# Side-chain requirements for a minibinder against a bacterial DNA methyltransferase

The surface covered by the binder ran from a helix near the target's N-terminus, across a patch of threonine, histidine and phenylalanine, to a loop bearing asparagine, methionine and proline. The target was a bacterial methylated-DNA–protein-cysteine methyltransferase, and the binder was a 69-residue protein with two helices.

Target sequence: MRAHESGLFYMSKILTTEYLSPVGKLIIGSIDEQLCLCDWQERKARSTVDSRLAKGLSAEFVNENSDFNQQAINQLEAYFAGELTQFSISLKLVGTHFQKLVWQGLQAIGYGQTQSYGELATKLNMPSAVRAVANANGANAISIIVPCHRIIGSNGKLTGYAGGLAAKKRLLEIEGVS

Starting binder: NSKAEILARQIKILDEMSGIVIEMALKAQAKANKEGDEEAARMAKILYDLVGKLEAMIQKLEEELEEQQ

The two are predicted to dock like this:
Amino acid sequence: MRAHESGLFYMSKILTTEYLSPVGKLIIGSIDEQLCLCDWQERKARSTVDSRLAKGLSAEFVNENSDFNQQAINQLEAYFAGELTQFSISLKLVGTHFQKLVWQGLQAIGYGQTQSYGELATKLNMPSAVRAVANANGANAISIIVPCHRIIGSNGKLTGYAGGLAAKKRLLEIEGVS
Amino acid sequence: NSKAEILARQIKILDEMSGIVIEMALKAQAKANKEGDEEAARMAKILYDLVGKLEAMIQKLEEELEEQQ
Repeated sequence: MRAHESGLFYMSKILTTEYLSPVGKLIIGSIDEQLCLCDWQERKARSTVDSRLAKGLSAEFVNENSDFNQQAINQLEAYFAGELTQFSISLKLVGTHFQKLVWQGLQAIGYGQTQSYGELATKLNMPSAVRAVANANGANAISIIVPCHRIIGSNGKLTGYAGGLAAKKRLLEIEGVS
Repeated sequence: NSKAEILARQIKILDEMSGIVIEMALKAQAKANKEGDEEAARMAKILYDLVGKLEAMIQKLEEELEEQQ
């Protein structure tokens, strides 16, 4: 809050922790015991994603670990060890109505499974919205847990990924996709 | 900041409109799928195209909002 305002108004806090994963550094962020950020430190649109979160939640980022962030990190470590196939962390999706629809659709893609953007659009009952689906997939702020890495080209080739193609390849290898 | 507040409001309005259009598109698509209704299928496609345009507009405004910061 601003210094000249009374203590009656507080901005919410997104508590952040850095997590060094086997495939890149992630920023873990939560608010009100819900995960709103699990994203690559180095990616295109870093500031755009962060701005969307701060504005959408009326919140500021605070570099401070929490028991909740540690729970998310523990699950990520189990995932990278090949010991966890389904996350059970409460999520706070911040985005447009369309973005949230797409991200919820991504969550339905099972561990070790892949889809094309066209297949996802069809499953969302929006078969003509493929370009918009692809754009929403790239805007995902909760990498791995909302599994945008499970979208691949219809020819089986890897396409772009916020964390880079090497990270995407490694995530798919962990899940038994080759 | 008055400009940032205006941009944020514009984004919110466009997103609310997009939510309504999405629901209309899903209903039209469901009717097309269930009943083989060709008019409903055409309507769904038009509405999906509109959603794409609304999302593109929102993205431009979000980039502009970021420039205010």

The structures and binding outcomes described here were all computed, and none was measured in an experiment. Each candidate carried one mutation in the binder and was compared with the template, the best design up to that point.

## The target's Thr96–Phe98 patch and Asn125 loop

The mutation p.Glu55Leu was predicted to be severely damaging. Glu55, on binder helix 2, had donated no bulk beyond its slender chain but had hydrogen-bonded to target Thr96 while packing against Thr96 and Phe98. With leucine, the complex could not be modelled reliably. Leucine is branched and cannot accept a hydrogen bond, and either property may have mattered.

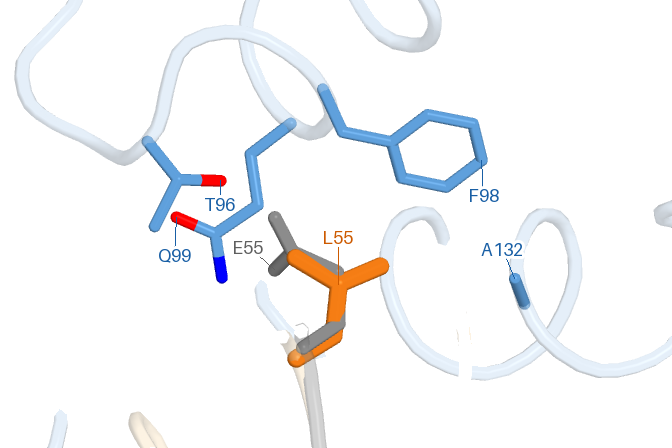
The site of p.Glu55Leu beside target Thr96 and Phe98, with the old side chain in gray, the new one in orange and target residues in blue. Throughout, dashed lines are the polar contacts of just the one model drawn; a bond that most other predictions lack is treated as absent in the text.

With p.Ala30Phe, predicted affinity fell. Ala30, on binder helix 1, had only grazed target Asn125, and phenylalanine found no lasting contact. The ring apparently added bulk at a polar edge with nothing to pack against.

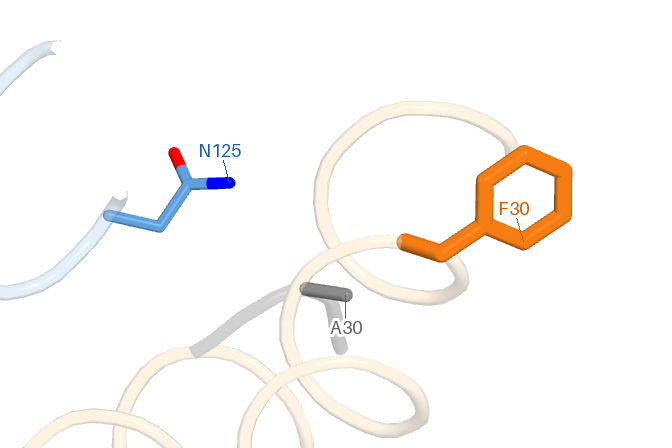
The mutation p.Ala30Phe near target Asn125.

The candidate p.Glu55Asp was expected to be a weaker binder. Aspartate still lay against target Phe98 but lost both the hydrogen bond and the packing with Thr96. Elsewhere, binder Leu26 and Gln29 lost contacts with the target's Asn125–Pro127 stretch, despite gains for binder Tyr48 with Asn125 and binder Gln59 with Asn135. Keeping the charge was insufficient, probably because the shorter chain lacked reach.

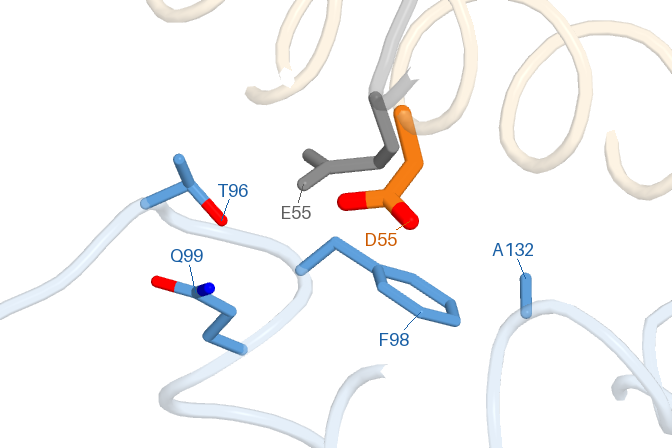
The mutation p.Glu55Asp beside target Thr96 and Phe98.

For p.Ile22Leu, the modelled interaction became much weaker. Ile22, on binder helix 1, had packed against target His97 and Phe98, whereas leucine retained only Phe98. Binder Asp15 also lost its packing on His97, and binder Leu26 its packing on Asn125. Since the two residues are isomers, the position of the branch seemed to govern the fit.

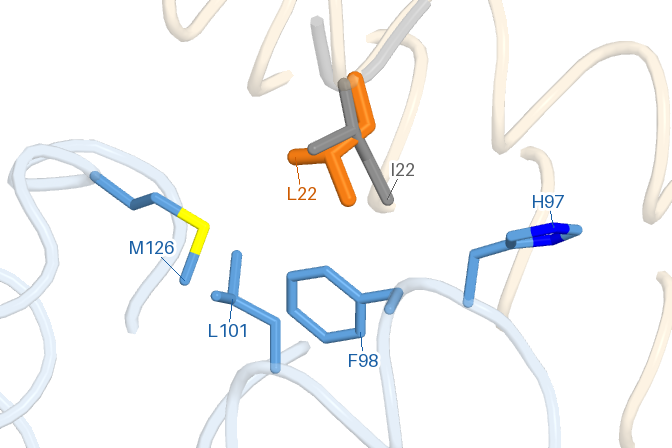
The mutation p.Ile22Leu among target His97, Phe98, Leu101 and Met126.

## Binder helix 1 opposite target His97 and Asn125

The mutation p.Gly19Asp was predicted to be tolerated, with no clear gain. Binder Gly19 had made only marginal contact with target His97. Aspartate packed against that ring, but the binder adopted a different pose, which made the local contact hard to assess. The template was retained.

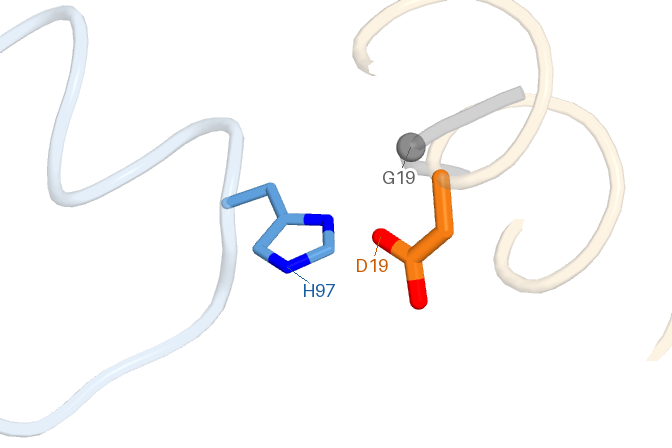
The mutation p.Gly19Asp beside target His97.

The p.Asn33Arg substitution was computed to be unfavorable. Binder Asn33 had hydrogen-bonded to target Asn125, while arginine held no consistent contact and the pose shifted. Binder Ile22 left target Phe98, and binder Leu26 left Asn125 and Met126; new contacts from binder Tyr48, Val51 and Gln59 did not compensate. A short amide seemed better matched to this edge than a long, charged chain.

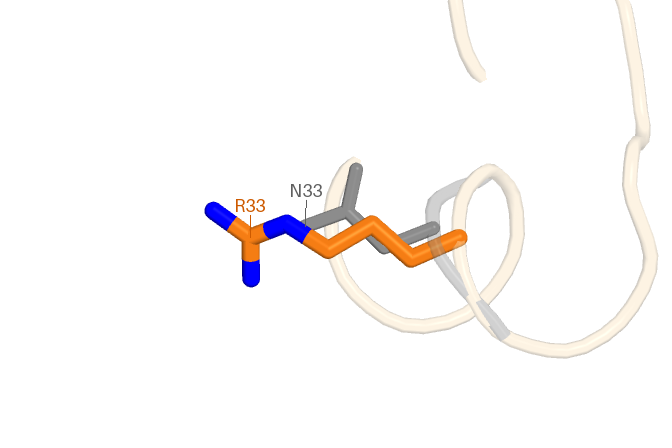
The mutation p.Asn33Arg, with the old binder laid onto the new pose and no target residue close enough to be drawn.

Predicted affinity fell with p.Ala30Pro. The faint contact of binder Ala30 with target Asn125 disappeared, as did binder Leu26's packing on Asn125 and Met126 and binder Asn33's hydrogen bond, although binder Tyr48 gained packing on Asn125. Proline lacks the backbone NH that a helix requires, so it may have distorted this segment. Both substitutions suggested that a small, helix-favoring residue suited position 30.

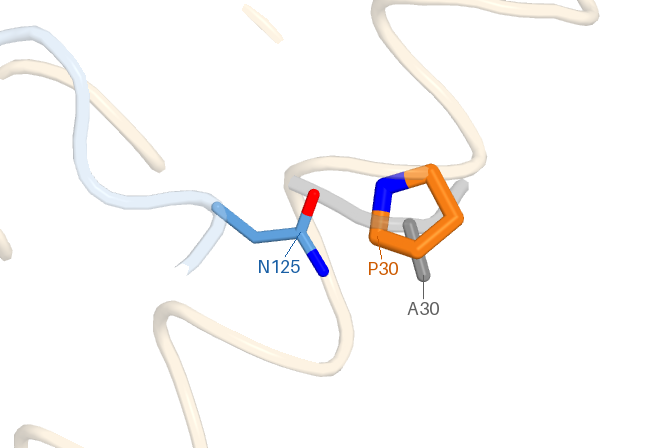
The mutation p.Ala30Pro near target Asn125.

The candidate p.Gly19Gln was expected to be a stronger binder. Where glycine had scarcely reached target His97, glutamine packed against it and formed a hydrogen bond. A neutral side chain that filled the gap, and favored a helix more than glycine does, offered a plausible explanation. This candidate became the template.

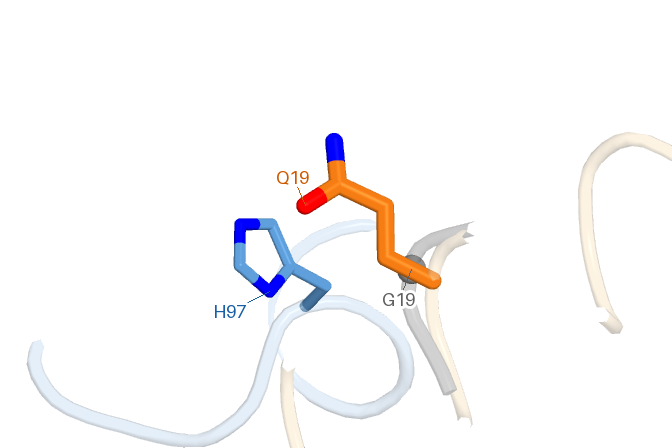
The mutation p.Gly19Gln beside target His97.

## Binder helix 2 opposite target Thr96 and Arg52

The mutation p.Glu55Tyr was computed to be highly unfavorable. No dependable pose emerged to replace the one in which glutamate engaged target Thr96 and Phe98. Tyrosine can form hydrogen bonds, but its rigid ring probably could not place the hydroxyl where the carboxylate had been. Together, the three variants implied that length, flexibility and an acidic tip were needed in combination.

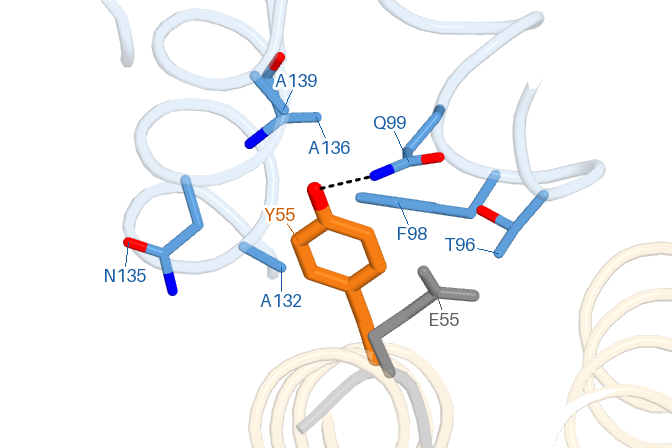
The site of p.Glu55Tyr with target Thr96, Phe98 and neighbors including Ala132 and Asn135.

With p.Ile58Leu, predicted affinity fell sharply. Both side chains packed against target Thr96, so the local contact did not explain the result. The losses lay on the other binder helix, where Leu26 left target Met126, and Gln29 and Asn33 lost contact with target Asn125. The altered branching may have changed how the whole binder was seated.

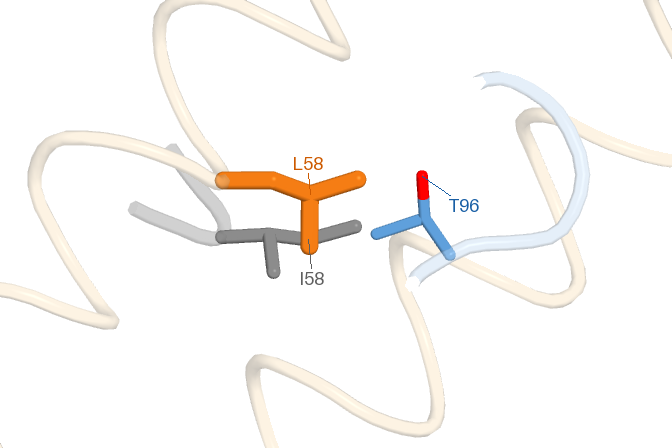
The mutation p.Ile58Leu beside target Thr96.

The mutation p.Glu62Tyr was predicted to be advantageous. Binder Glu62 had hardly contacted target Arg52, despite their opposite charges, whereas tyrosine packed against it. An aromatic ring can lie along an arginine's aliphatic chain or guanidinium group. This apparently outweighed the lost packing of binder Glu66 on target Ser51 and binder Gln69 on target Lys55. Tyr62 joined Gln19 in the template.

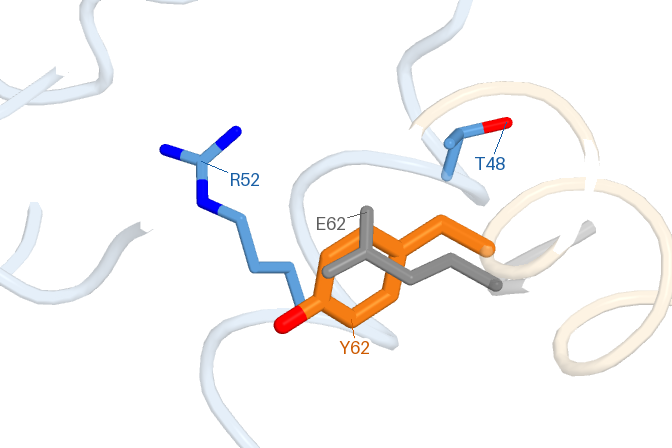
The mutation p.Glu62Tyr with target Thr48 and Arg52.

## The target's His97, Ser51 and Ser128

The p.Gln19Ala substitution left predicted affinity essentially unchanged. Alanine lost the hydrogen bond to target His97 but kept the packing. The earlier benefit of glutamine therefore probably owed more to modest packing or helix stability than to that bond. Aspartate had also packed here without a gain, but it was charged, is a poorer helix former and came with a different pose. Gln19 was retained.

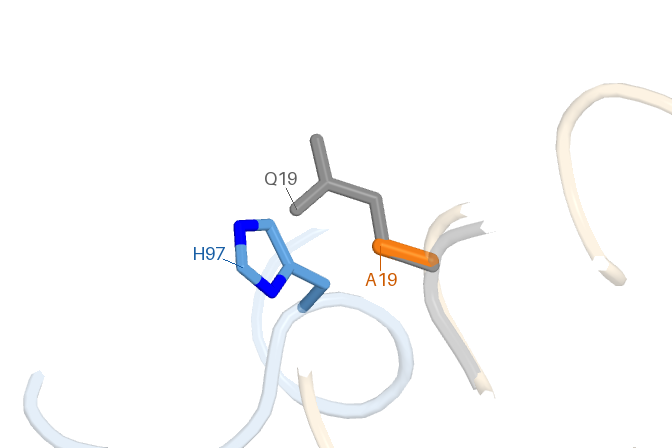
The mutation p.Gln19Ala beside target His97.

The candidate p.Gln69Trp was expected to bind about as well as the template. At the binder's C-terminus, outside the helices, Gln69 had hydrogen-bonded to target Ser51. Tryptophan instead spread over target Asp50, Ser51, Ala54 and Phe61. Broader contact from a probably mobile terminus brought no net benefit, and the mutation was not adopted.

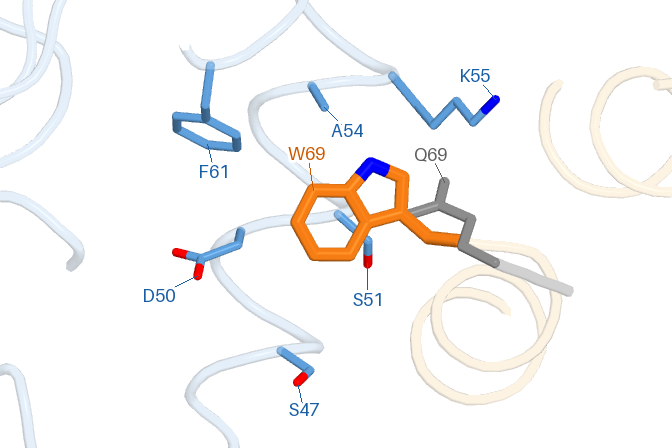
The mutation p.Gln69Trp with target Asp50, Ser51, Ala54 and Phe61.

The mutation p.Lys45Thr was predicted to be tolerated, without improving on the template. Threonine packed against target Ser128 as lysine had done from binder helix 2, although binder Asp15 lost a hydrogen bond to target His97. Neither length nor positive charge appeared essential here. Lys45 remained in place.

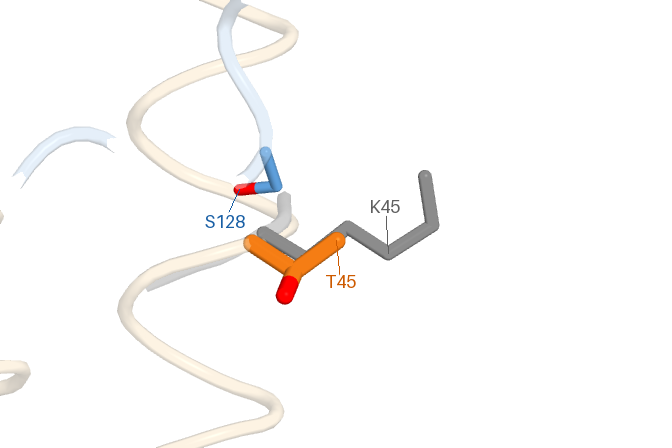
The mutation p.Lys45Thr beside target Ser128.

## The target's Asn125–Ala129 loop

For p.Leu26Lys, the modelled interaction became far weaker. Leu26, on binder helix 1, had packed against target Asn125 and Met126, but lysine merely brushed target Leu101 and Asn125. The mutation probably sacrificed nonpolar packing while bringing a charge into surroundings ill suited to it.

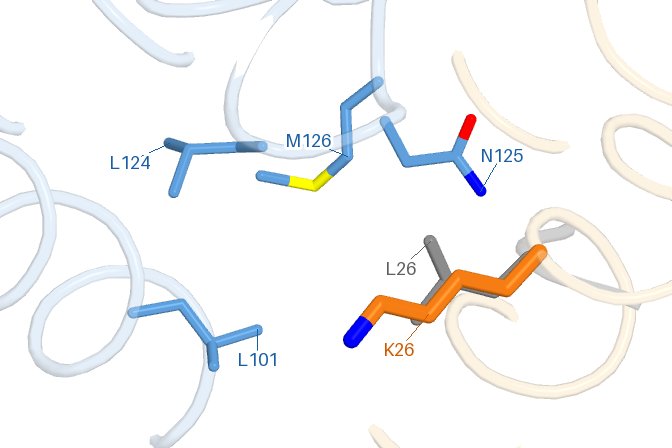
The mutation p.Leu26Lys among target Leu101, Leu124, Asn125 and Met126.

The p.Tyr48Phe substitution was computed to be favorable. Tyr48, on binder helix 2, had hydrogen-bonded to the backbone of target Asn125 and packed against Met126 and Ala129. Phenylalanine kept the packing without the bond. The ring thus appeared to be the useful part, and the hydroxyl may have cost more to remove from water than its bond repaid. Phe48 was carried into the template.

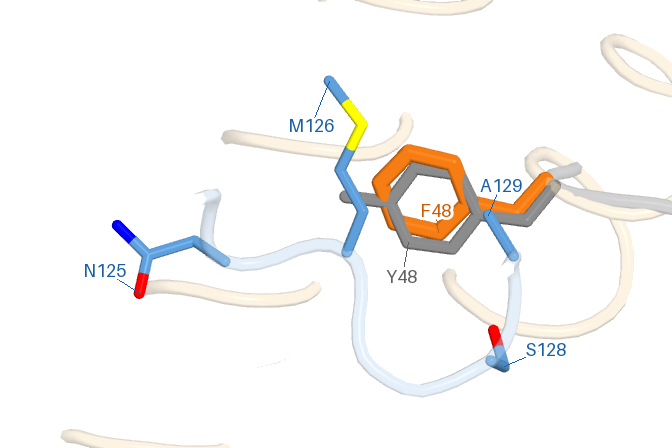
The mutation p.Tyr48Phe with target Asn125, Met126, Ser128 and Ala129.

The candidate p.Gln29Gly was expected to be a much weaker binder. Gln29, on binder helix 1, had packed against target Asn125 and Pro127, and glycine maintained neither contact. At the far end of the interface, binder Glu66 also lost its hydrogen bond to target Thr48. Lost packing and a more flexible helix could both have contributed.

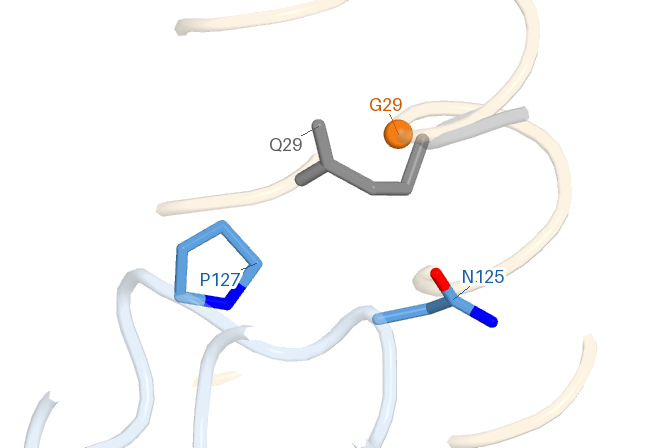
The mutation p.Gln29Gly with target Asn125 and Pro127.

## What the target's surface favored

The best design combined p.Gly19Gln, p.Glu62Tyr and p.Tyr48Phe. Its interface was modelled with confidence, and it was expected to be a much stronger binder than the starting design.

Final binder: NSKAEILARQIKILDEMSQIVIEMALKAQAKANKEGDEEAARMAKILFDLVGKLEAMIQKLYEELEEQQ

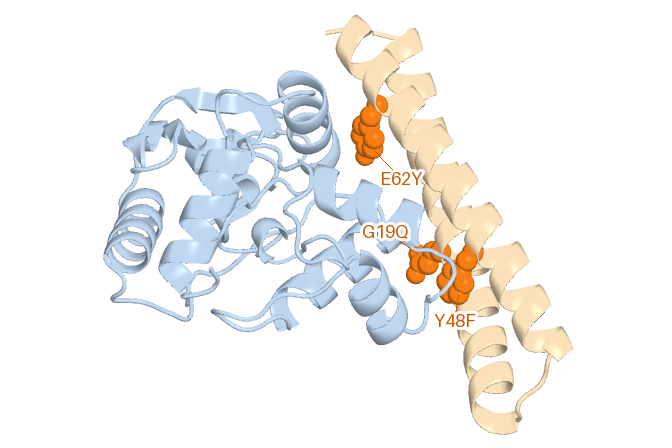
The final complex, with the target in pale blue, the binder in pale orange and the side chains that differ from the start as orange spheres.

The predictions favored a closely fitted center, with binder Glu55 reaching target Thr96 and Phe98, flanked by isoleucines at binder positions 22 and 58. Against the target's Asn125–Ala129 loop, they favored nonpolar Leu26, the packing of Gln29 and an aromatic ring without a hydroxyl at position 48. A neutral, helix-forming residue such as glutamine or alanine suited binder position 19 opposite target His97, and tyrosine suited position 62 opposite target Arg52. Binder positions 45 and 69 accepted the alternatives tried.

The predictions argued against shortening Glu55 or replacing it with a bulky uncharged residue, and against exchanging either flanking isoleucine for leucine. They also disfavored lysine at binder position 26, glycine at 29, phenylalanine or proline at 30 and arginine at 33. Across this surface, the shape and placement of a side chain appeared to matter more than simply adding contact or hydrogen bonds.